Engineer: The target is a proteophosphoglycan from Alteromonadaceae.

Target sequence: MKLEQLQTQLAAQQDKLPPVEKWDPPYCGEIDLTIKHDGSWHYMGSPIGRQPLVRLFAGVLKKEQDDYFLVTPVEKVAIRVEDVPFIITNWKSQEGKLVFTSNTGDSFIVSEEHPVLLQKDRVSGDLLPYALVRRNLYGRLHQNLFYQLVDQGKPQQQQGETHLMLQSGNYQFSLGLL

Starting binder: SYQEILEEHQENAKKAKYLFQLFELLGFIQRFDSVAYSEVKENGGSDADYQEVDSYLDQMLDAVIEQFKKLLAQQ

Structure prediction before any mutation:
Amino acid sequence: MKLEQLQTQLAAQQDKLPPVEKWDPPYCGEIDLTIKHDGSWHYMGSPIGRQPLVRLFAGVLKKEQDDYFLVTPVEKVAIRVEDVPFIITNWKSQEGKLVFTSNTGDSFIVSEEHPVLLQKDRVSGDLLPYALVRRNLYGRLHQNLFYQLVDQGKPQQQQGETHLMLQSGNYQFSLGLL
Amino acid sequence: SYQEILEEHQENAKKAKYLFQLFELLGFIQRFDSVAYSEVKENGGSDADYQEVDSYLDQMLDAVIEQFKKLLAQQ
């Protein structure tokens, strides 16, 4: 698949997402749904084992400040998220650009529009790489994916610190401090 | 029977208007999954028996997905 075809496919995927930002439904309370640190979804303490349903509900995630919700045109319910709602589990290179894929099937080109930033993991406290998946929703790079990308990075000094730097087209980002 | 259970689930899914109702139906699917697989295993079931349970689970899931999409279209 050529990069231009991939970009068209990803744009079409984005257009199919529910327009949660257009809806202003009433807050209807909290449901016992938790997105765990490992990215699994648990309802009433039991994992949701049917991935198509998880992917569908992930399409209606909304973050307002530090709070997460699922929304429809008529209802907004609070859920719990231990760190971030997505885990980046796969990567590939396409004509010099990195393409990340999340555990819920979101794919995107790492770029200024989908940056990678170092953030503190809410569970471990470690400074880890997070990618902007869509809107204000982030995914943490899975440890296996992180180690695969480390081999492609180059050490670079920035403001007195040594970063492991990667590149996606013209976009450069830090994978972590050395 | 599994068919009677499926038909009642499908009827309940069509009536769902809120996310909490869809999640209650998801909870039911999870319990059915556990119970039905345990029954097949305890009775020495074949691969075809497990595949039948999977077919009912898929149809129950489809009903929830179909109804959820209808809720999203009510903008």

Analyst: All structures here are modeled, so every effect on binding is a prediction rather than a measurement.

Engineer: The first step is p.Tyr18Asn, at a binder loop residue that rests against target Glu75. What does it do to the predicted strength of the complex?

Analyst: It strengthens it, making this variant the incumbent, our best design so far. Asn18 only grazes Glu75, but binder Leu19 gains target Val77, binder Phe20 gains target Gly29, and binder Asp54 forms a salt bridge with target Arg50. Removing the ring may let the binder settle closer.

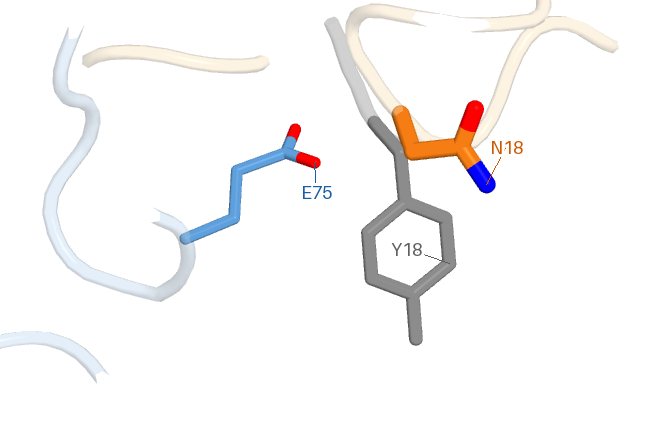
Binder p.Tyr18Asn beside target Glu75, with the old side chain in gray, the new one in orange and the target in blue. These views use one predicted model apiece and draw its polar contacts as dashes; only those that persist from model to model count as bonds in the text.

Engineer: Binder Leu19, in helix 2, lies against target Leu70, Thr72, Glu75 and Val77, with a backbone hydrogen bond to Glu75. Is the p.Leu19Arg variant predicted to bind more tightly than the incumbent?

Analyst: No, far less tightly, so leucine stays. Arginine adds a salt bridge to Glu75 but loses Leu70 and Thr72, while binder Phe20 leaves target Gly29 and Ile31. A charge pair seems a poor exchange for that largely hydrophobic packing.

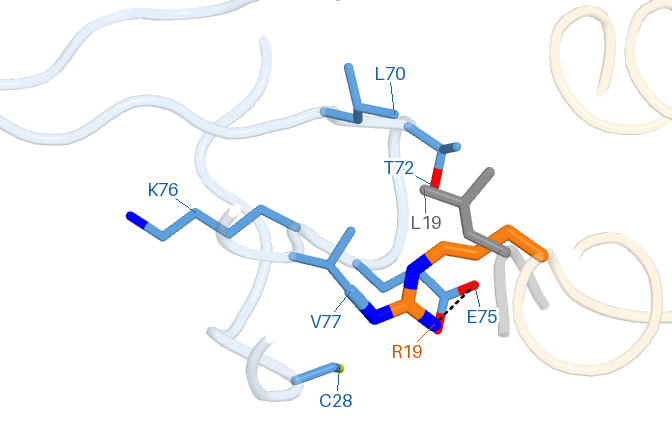
Binder p.Leu19Arg with target Leu70, Thr72, Glu75 and Val77.

Engineer: Binder Glu24, in helix 2, just brushes target Tyr43. How is p.Glu24Asp expected to fare against the incumbent?

Analyst: About equally, and it is not kept. The shorter acid brushes Tyr43 too, and a new hydrogen bond from binder Gln30 to the backbone of target Ser46 brings no evident benefit.

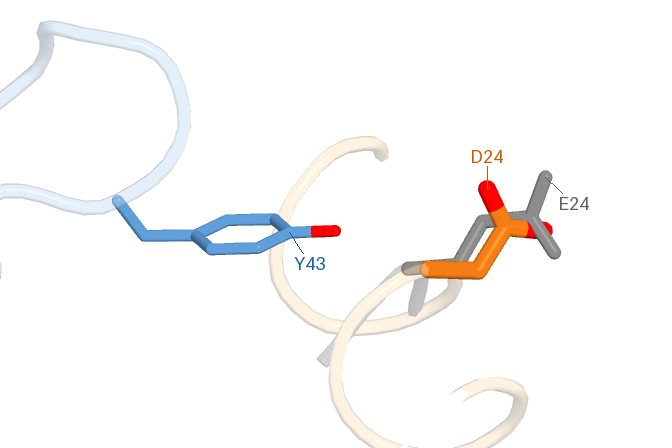
Binder p.Glu24Asp beside target Tyr43.

Engineer: Binder Phe23 sits among target Ile31, Leu33, Tyr43, Phe57 and Leu70, while binder Phe68, in helix 3, meets target Leu56, Phe57 and Val60. Tell me whether p.Phe23Met with p.Phe68Tyr leaves predicted binding better or worse.

Analyst: Worse, so both phenylalanines stay. Met23 loses Leu70, while Tyr68 keeps its neighbors and hydrogen-bonds to the Leu56 backbone. Methionine may fill the hydrophobic site less well, or the hydroxyl may be costly to bury; this step cannot separate the two.

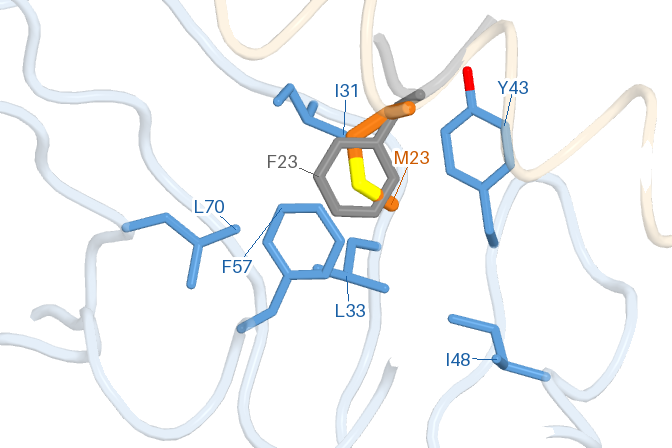
Binder p.Phe23Met among target Ile31, Leu33, Tyr43, Phe57 and Leu70.

Engineer: The binder's terminal Gln75 has only glancing contact with target Val74. Is the p.Gln75Glu variant predicted to bind less or more avidly?

Analyst: About as avidly, and the incumbent stands. Glutamate makes the same faint contact, probably too peripheral for its charge to matter.

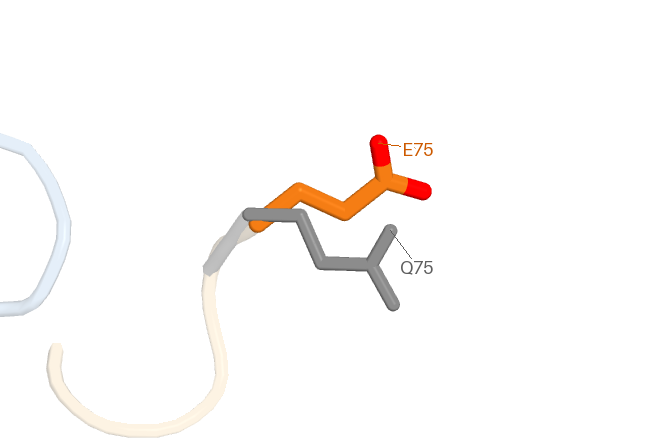
Binder p.Gln75Glu, with no target residue near enough to draw.

Engineer: Judge p.Glu24Asn with p.Phe68Trp. The glutamate skims target Tyr43, and the phenylalanine covers target Leu56, Phe57 and Val60. Does computed binding drop?

Analyst: Yes, it drops, and neither is kept. Asn24 still skims Tyr43, and Trp68 adds target Thr72 to the old neighbors. The contacts do not explain the loss, though the larger ring may fit awkwardly.

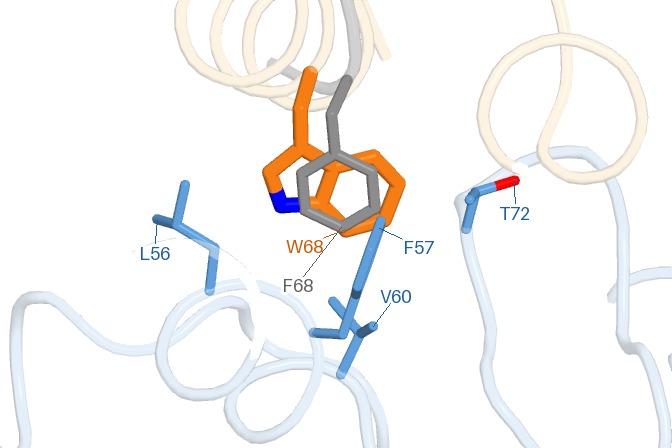
Binder p.Phe68Trp with target Leu56, Phe57, Val60 and Thr72.

Engineer: Binder Ala48, in helix 3, makes no lasting contact with the target. What does p.Ala48Glu do to the modeled strength of the complex?

Analyst: Nothing notable, so alanine stays. Glutamate finds no partner either, as suits a position outside the interface.

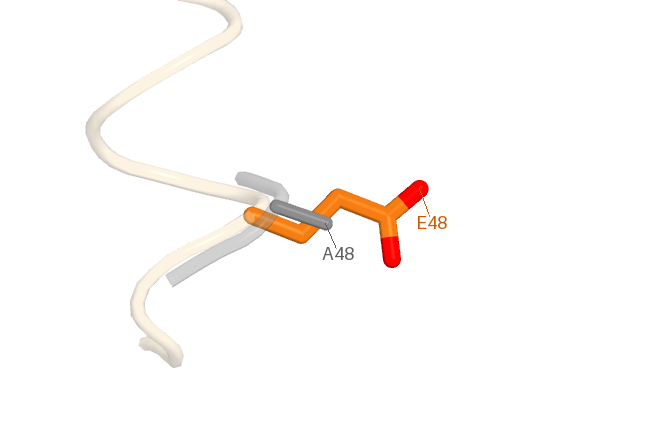
Binder p.Ala48Glu, with no target residue within drawing range.

Engineer: Next, p.Phe68Val alone replaces the ring lying on target Leu56, Phe57 and Val60. Is this variant expected to bind more tightly?

Analyst: No, less tightly, and Phe68 remains. Valine fails to reach Val60. Binder Leu72 also loses target Pro18, and binder Asp54 its salt bridge to target Arg50. The ring's reach appears useful across this hydrophobic helix face.

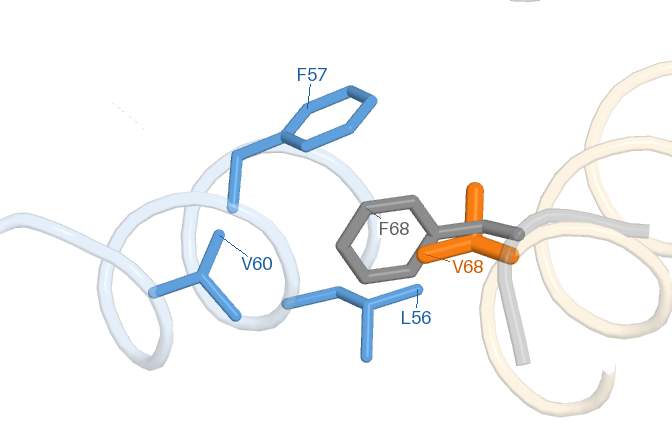
Binder p.Phe68Val with target Leu56, Phe57 and Val60.

Engineer: Binder Glu24 grazes target Tyr43, and binder Gln74, ending helix 3, leans on target Val74. How does p.Glu24Asp with p.Gln74Val fare in the predictions?

Analyst: About equally, so neither carries forward. Asp24 still grazes Tyr43, and the binder's new valine only skims target Pro73 and Val74. Both positions seem to contribute little.

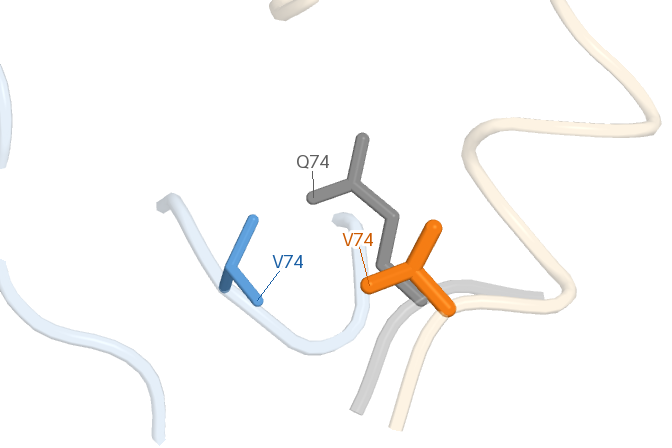
Binder p.Gln74Val beside the target's own Val74.

Engineer: Binder Val64, in helix 3, lightly touches target Leu53. Tell me whether p.Val64Arg leaves modeled binding better or worse.

Analyst: Far worse, so valine stays. Arginine finds no stable partner, and binder Phe68 loses target Phe57 and Val60. A long, charged side chain beside this hydrophobic patch probably disrupts the packing around it, so a light contact need not mean a free position.

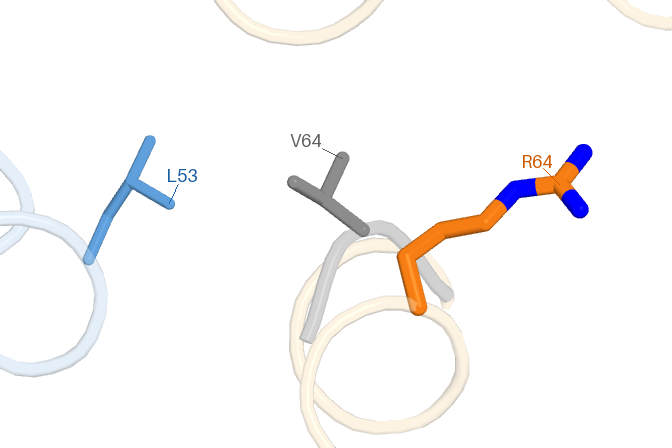
Binder p.Val64Arg beside target Leu53.

Engineer: Binder Gln30 touches target Ile48 and hydrogen-bonds to the backbone of target Pro47; binder Ile65 meets target Leu56. With p.Gln30Tyr and p.Ile65Val, is predicted binding less or more avid?

Analyst: About equally avid, and the incumbent holds. Tyr30 keeps Ile48 and bonds to the backbone of target Gly49 instead, while Val65 keeps Leu56. Binder Leu57 loses target Arg50, but overall this looks like an even trade.

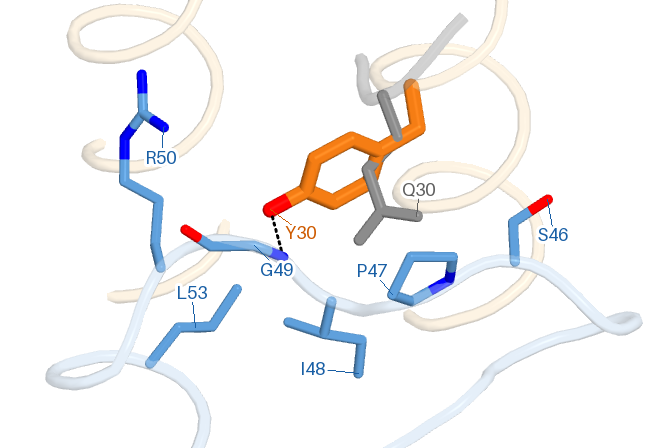
Binder p.Gln30Tyr near target Pro47, Ile48, Gly49 and Arg50.

Engineer: Judge p.Asp58Arg with p.Phe68Lys. The aspartate forms a salt bridge with target Arg50, and the ring contacts target Leu56, Phe57 and Val60. Does predicted binding drop?

Analyst: Yes, it drops, so both are set aside. Arg58 has no lasting contact, and binder Leu57 and Leu61 lose Arg50. Lys68 bonds to the Leu56 backbone but gives up Val60. Repulsion from Arg50 and a charge on the hydrophobic patch could each contribute.

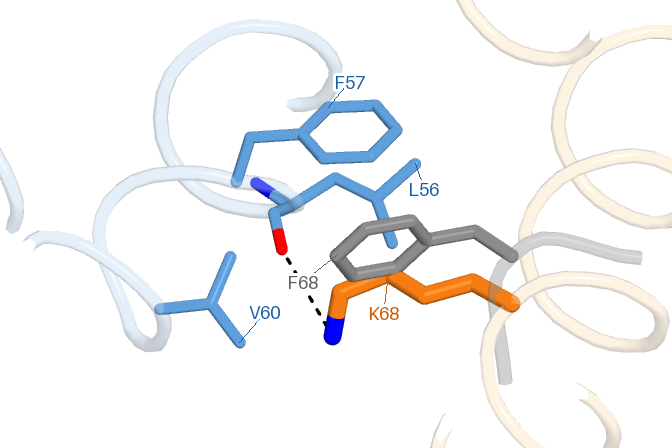
Binder p.Phe68Lys with target Leu56, Phe57 and Val60.

Engineer: Binder Leu61, in helix 3, rests against target Arg50. What does p.Leu61Ala do to the computed strength of the complex?

Analyst: It strengthens it, giving a new incumbent. Ala61 touches both Arg50 and target Leu53. Binder Leu26 and Gln30 gain target Tyr43, and Gln30 bonds to the backbone of target Ser46. The small side chain plausibly lets the helices seat more snugly.

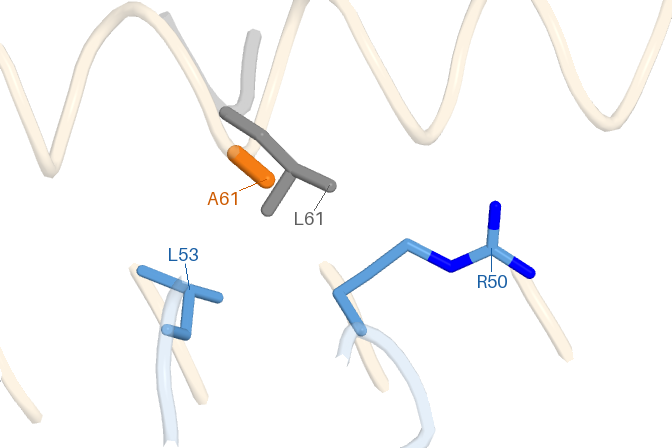
Binder p.Leu61Ala with target Arg50 and Leu53.

Engineer: Binder Leu26, in helix 2, now contacts target Tyr43, Ile48 and Leu53. Is the p.Leu26Phe variant predicted to bind more tightly than this incumbent?

Analyst: No, much less tightly, and it is dropped. Phenylalanine keeps those neighbors, binder Phe68 loses target Thr72, and binder Asp33 gains a salt bridge to target Arg50. Those shifts hardly explain so large a loss; crowding by the rigid ring is one possibility.

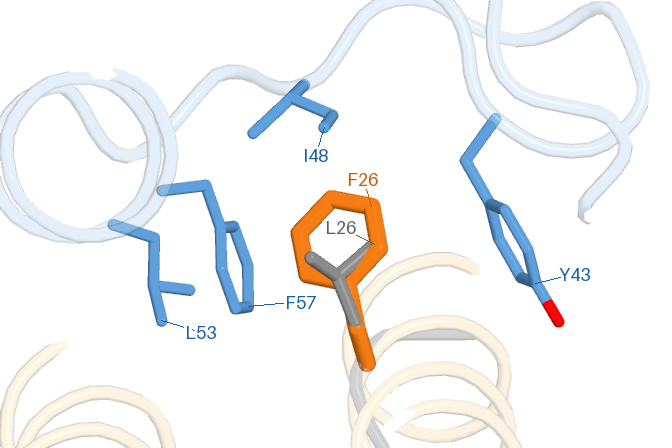
Binder p.Leu26Phe among target Tyr43, Ile48, Leu53 and Phe57.

Engineer: Binder Asn18 brushes target Glu75, and binder Ala61 nestles against target Arg50 and Leu53. How is p.Asn18Glu with p.Ala61Tyr expected to fare?

Analyst: Far worse, so the incumbent stands. Glu18 makes a backbone hydrogen bond to Glu75, but Tyr61 loses Leu53. Binder Leu19 also loses target Leu70, and binder Gln30 loses target Tyr43 packing and its bond to target Pro47. Bulk at 61 may wedge the partners apart, consistent with alanine outdoing leucine, though the new acid could share the blame.

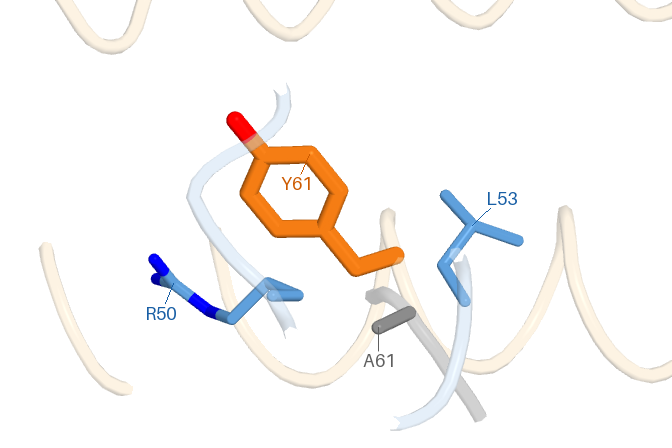
Binder p.Ala61Tyr with target Arg50 and Leu53.

Engineer: Binder Phe23 contacts target Ile31, Leu33, Tyr43, Phe57 and Leu70; binder Leu72 contacts target Pro18, Trp23 and Thr72. Tell me whether p.Phe23Tyr with p.Leu72Trp leaves predicted binding better or worse.

Analyst: Worse, and neither is kept. Tyr23 retains only Ile31 and Tyr43. Trp72 trades Pro18 and Trp23 for target Leu56, Val60 and Pro73. The hydroxyl may suit the nonpolar site poorly, or the tryptophan may shift the binder.

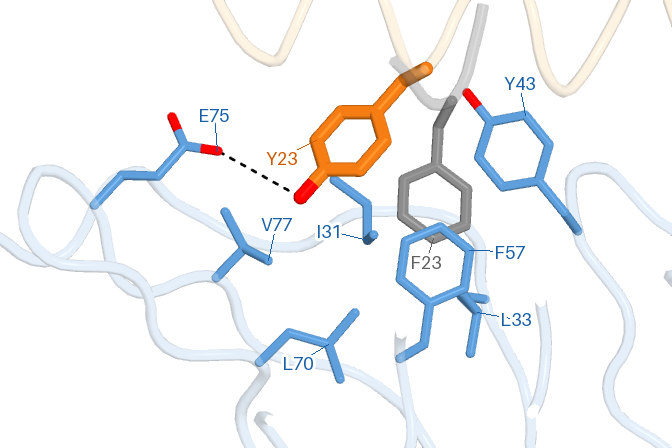
Binder p.Phe23Tyr among target Ile31, Leu33, Tyr43, Phe57 and Leu70.

Engineer: Binder Leu26 meets target Tyr43, Ile48 and Leu53. Binder Gln30 lies against Tyr43 and bonds to the target backbone at Tyr43, Ser46 and Pro47. With p.Leu26Val and p.Gln30Glu, is modeled binding less or more avid?

Analyst: More avid, and both join the incumbent. Val26 keeps only Ile48, while binder Glu30 touches Ile48 and bonds to the backbone of target Gly49. The sparser contacts do not explain the gain. Less bulk at 26 may ease the fit, in keeping with the phenylalanine result, but neither substitution can take the credit alone.

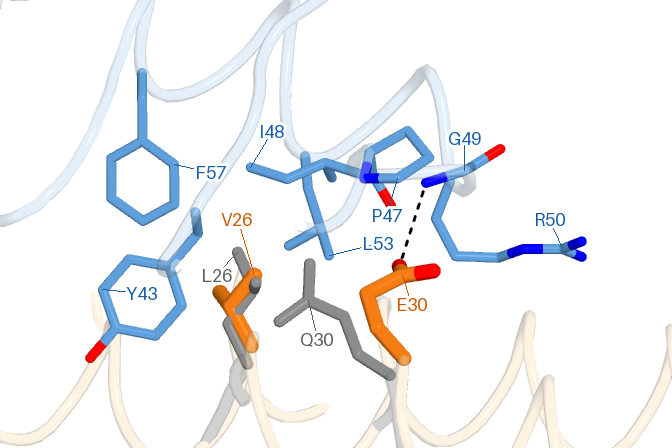
Binder p.Gln30Glu and p.Leu26Val near target Tyr43, Pro47, Ile48, Gly49 and Leu53.

Engineer: Judge p.Phe23Thr with p.Lys69Ser. The ring sits among target Ile31, Leu33, Tyr43, Phe57 and Leu70, and the lysine, in helix 3, lies along target Leu56. Does expected binding drop?

Analyst: Yes, it drops, so the incumbent stays. Thr23 misses Leu33 and Leu70, and Ser69 scarcely reaches Leu56. The shorter, polar side chains probably leave hydrophobic surface uncovered, though their separate effects are unknown.

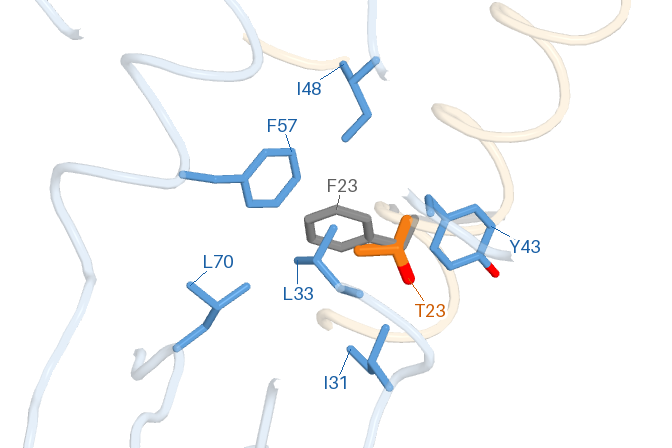
Binder p.Phe23Thr among target Ile31, Leu33, Tyr43, Phe57 and Leu70.

Engineer: Which design ranks best overall?

Analyst: The one carrying p.Tyr18Asn, p.Leu26Val, p.Gln30Glu and p.Leu61Ala. It is predicted to bind far better than the start, and its interface is modeled with confidence.

Final binder: SYQEILEEHQENAKKAKNLFQLFELVGFIERFDSVAYSEVKENGGSDADYQEVDSYLDQMADAVIEQFKKLLAQQ

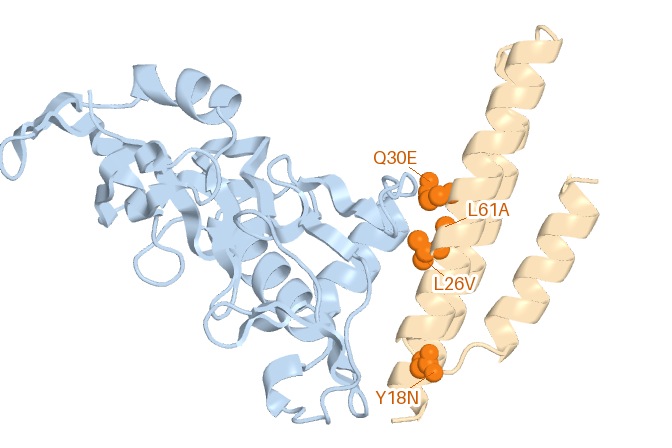
The final complex, with the target in pale blue, the binder in pale orange and side chains that differ from the start as orange spheres.

Engineer: What does this target want from a binder?

Analyst: The predictions favor a hydrophobic core presented by two helices. On binder helix 2, Leu19 covers target Leu70, Thr72 and Val77, Phe20 lies along target Cys28 to Ile31, and Phe23 fills the site around target Leu33 and Phe57. On helix 3, Phe68 spans target Leu56, Phe57 and Val60, and Leu72 reaches target Pro18 and Trp23. Single substitutions support leucine at 19 and phenylalanine at 68; the case for phenylalanine at 23 rests on paired changes.

Beside that core, they favor modest side chains: alanine at binder position 61, asparagine over tyrosine at 18, and valine at 26 together with glutamate at 30. Binder Asp33, Asp54 and Asp58 supply acidic partners for target Arg50, while positions 24, 48, 74 and 75 appear more tolerant.

They disfavor arginine at binder positions 19 and 64 and phenylalanine at 26. With less certainty, since these came in pairs, they also argue against a bulky ring at 61 and a positive charge at 58, facing target Arg50.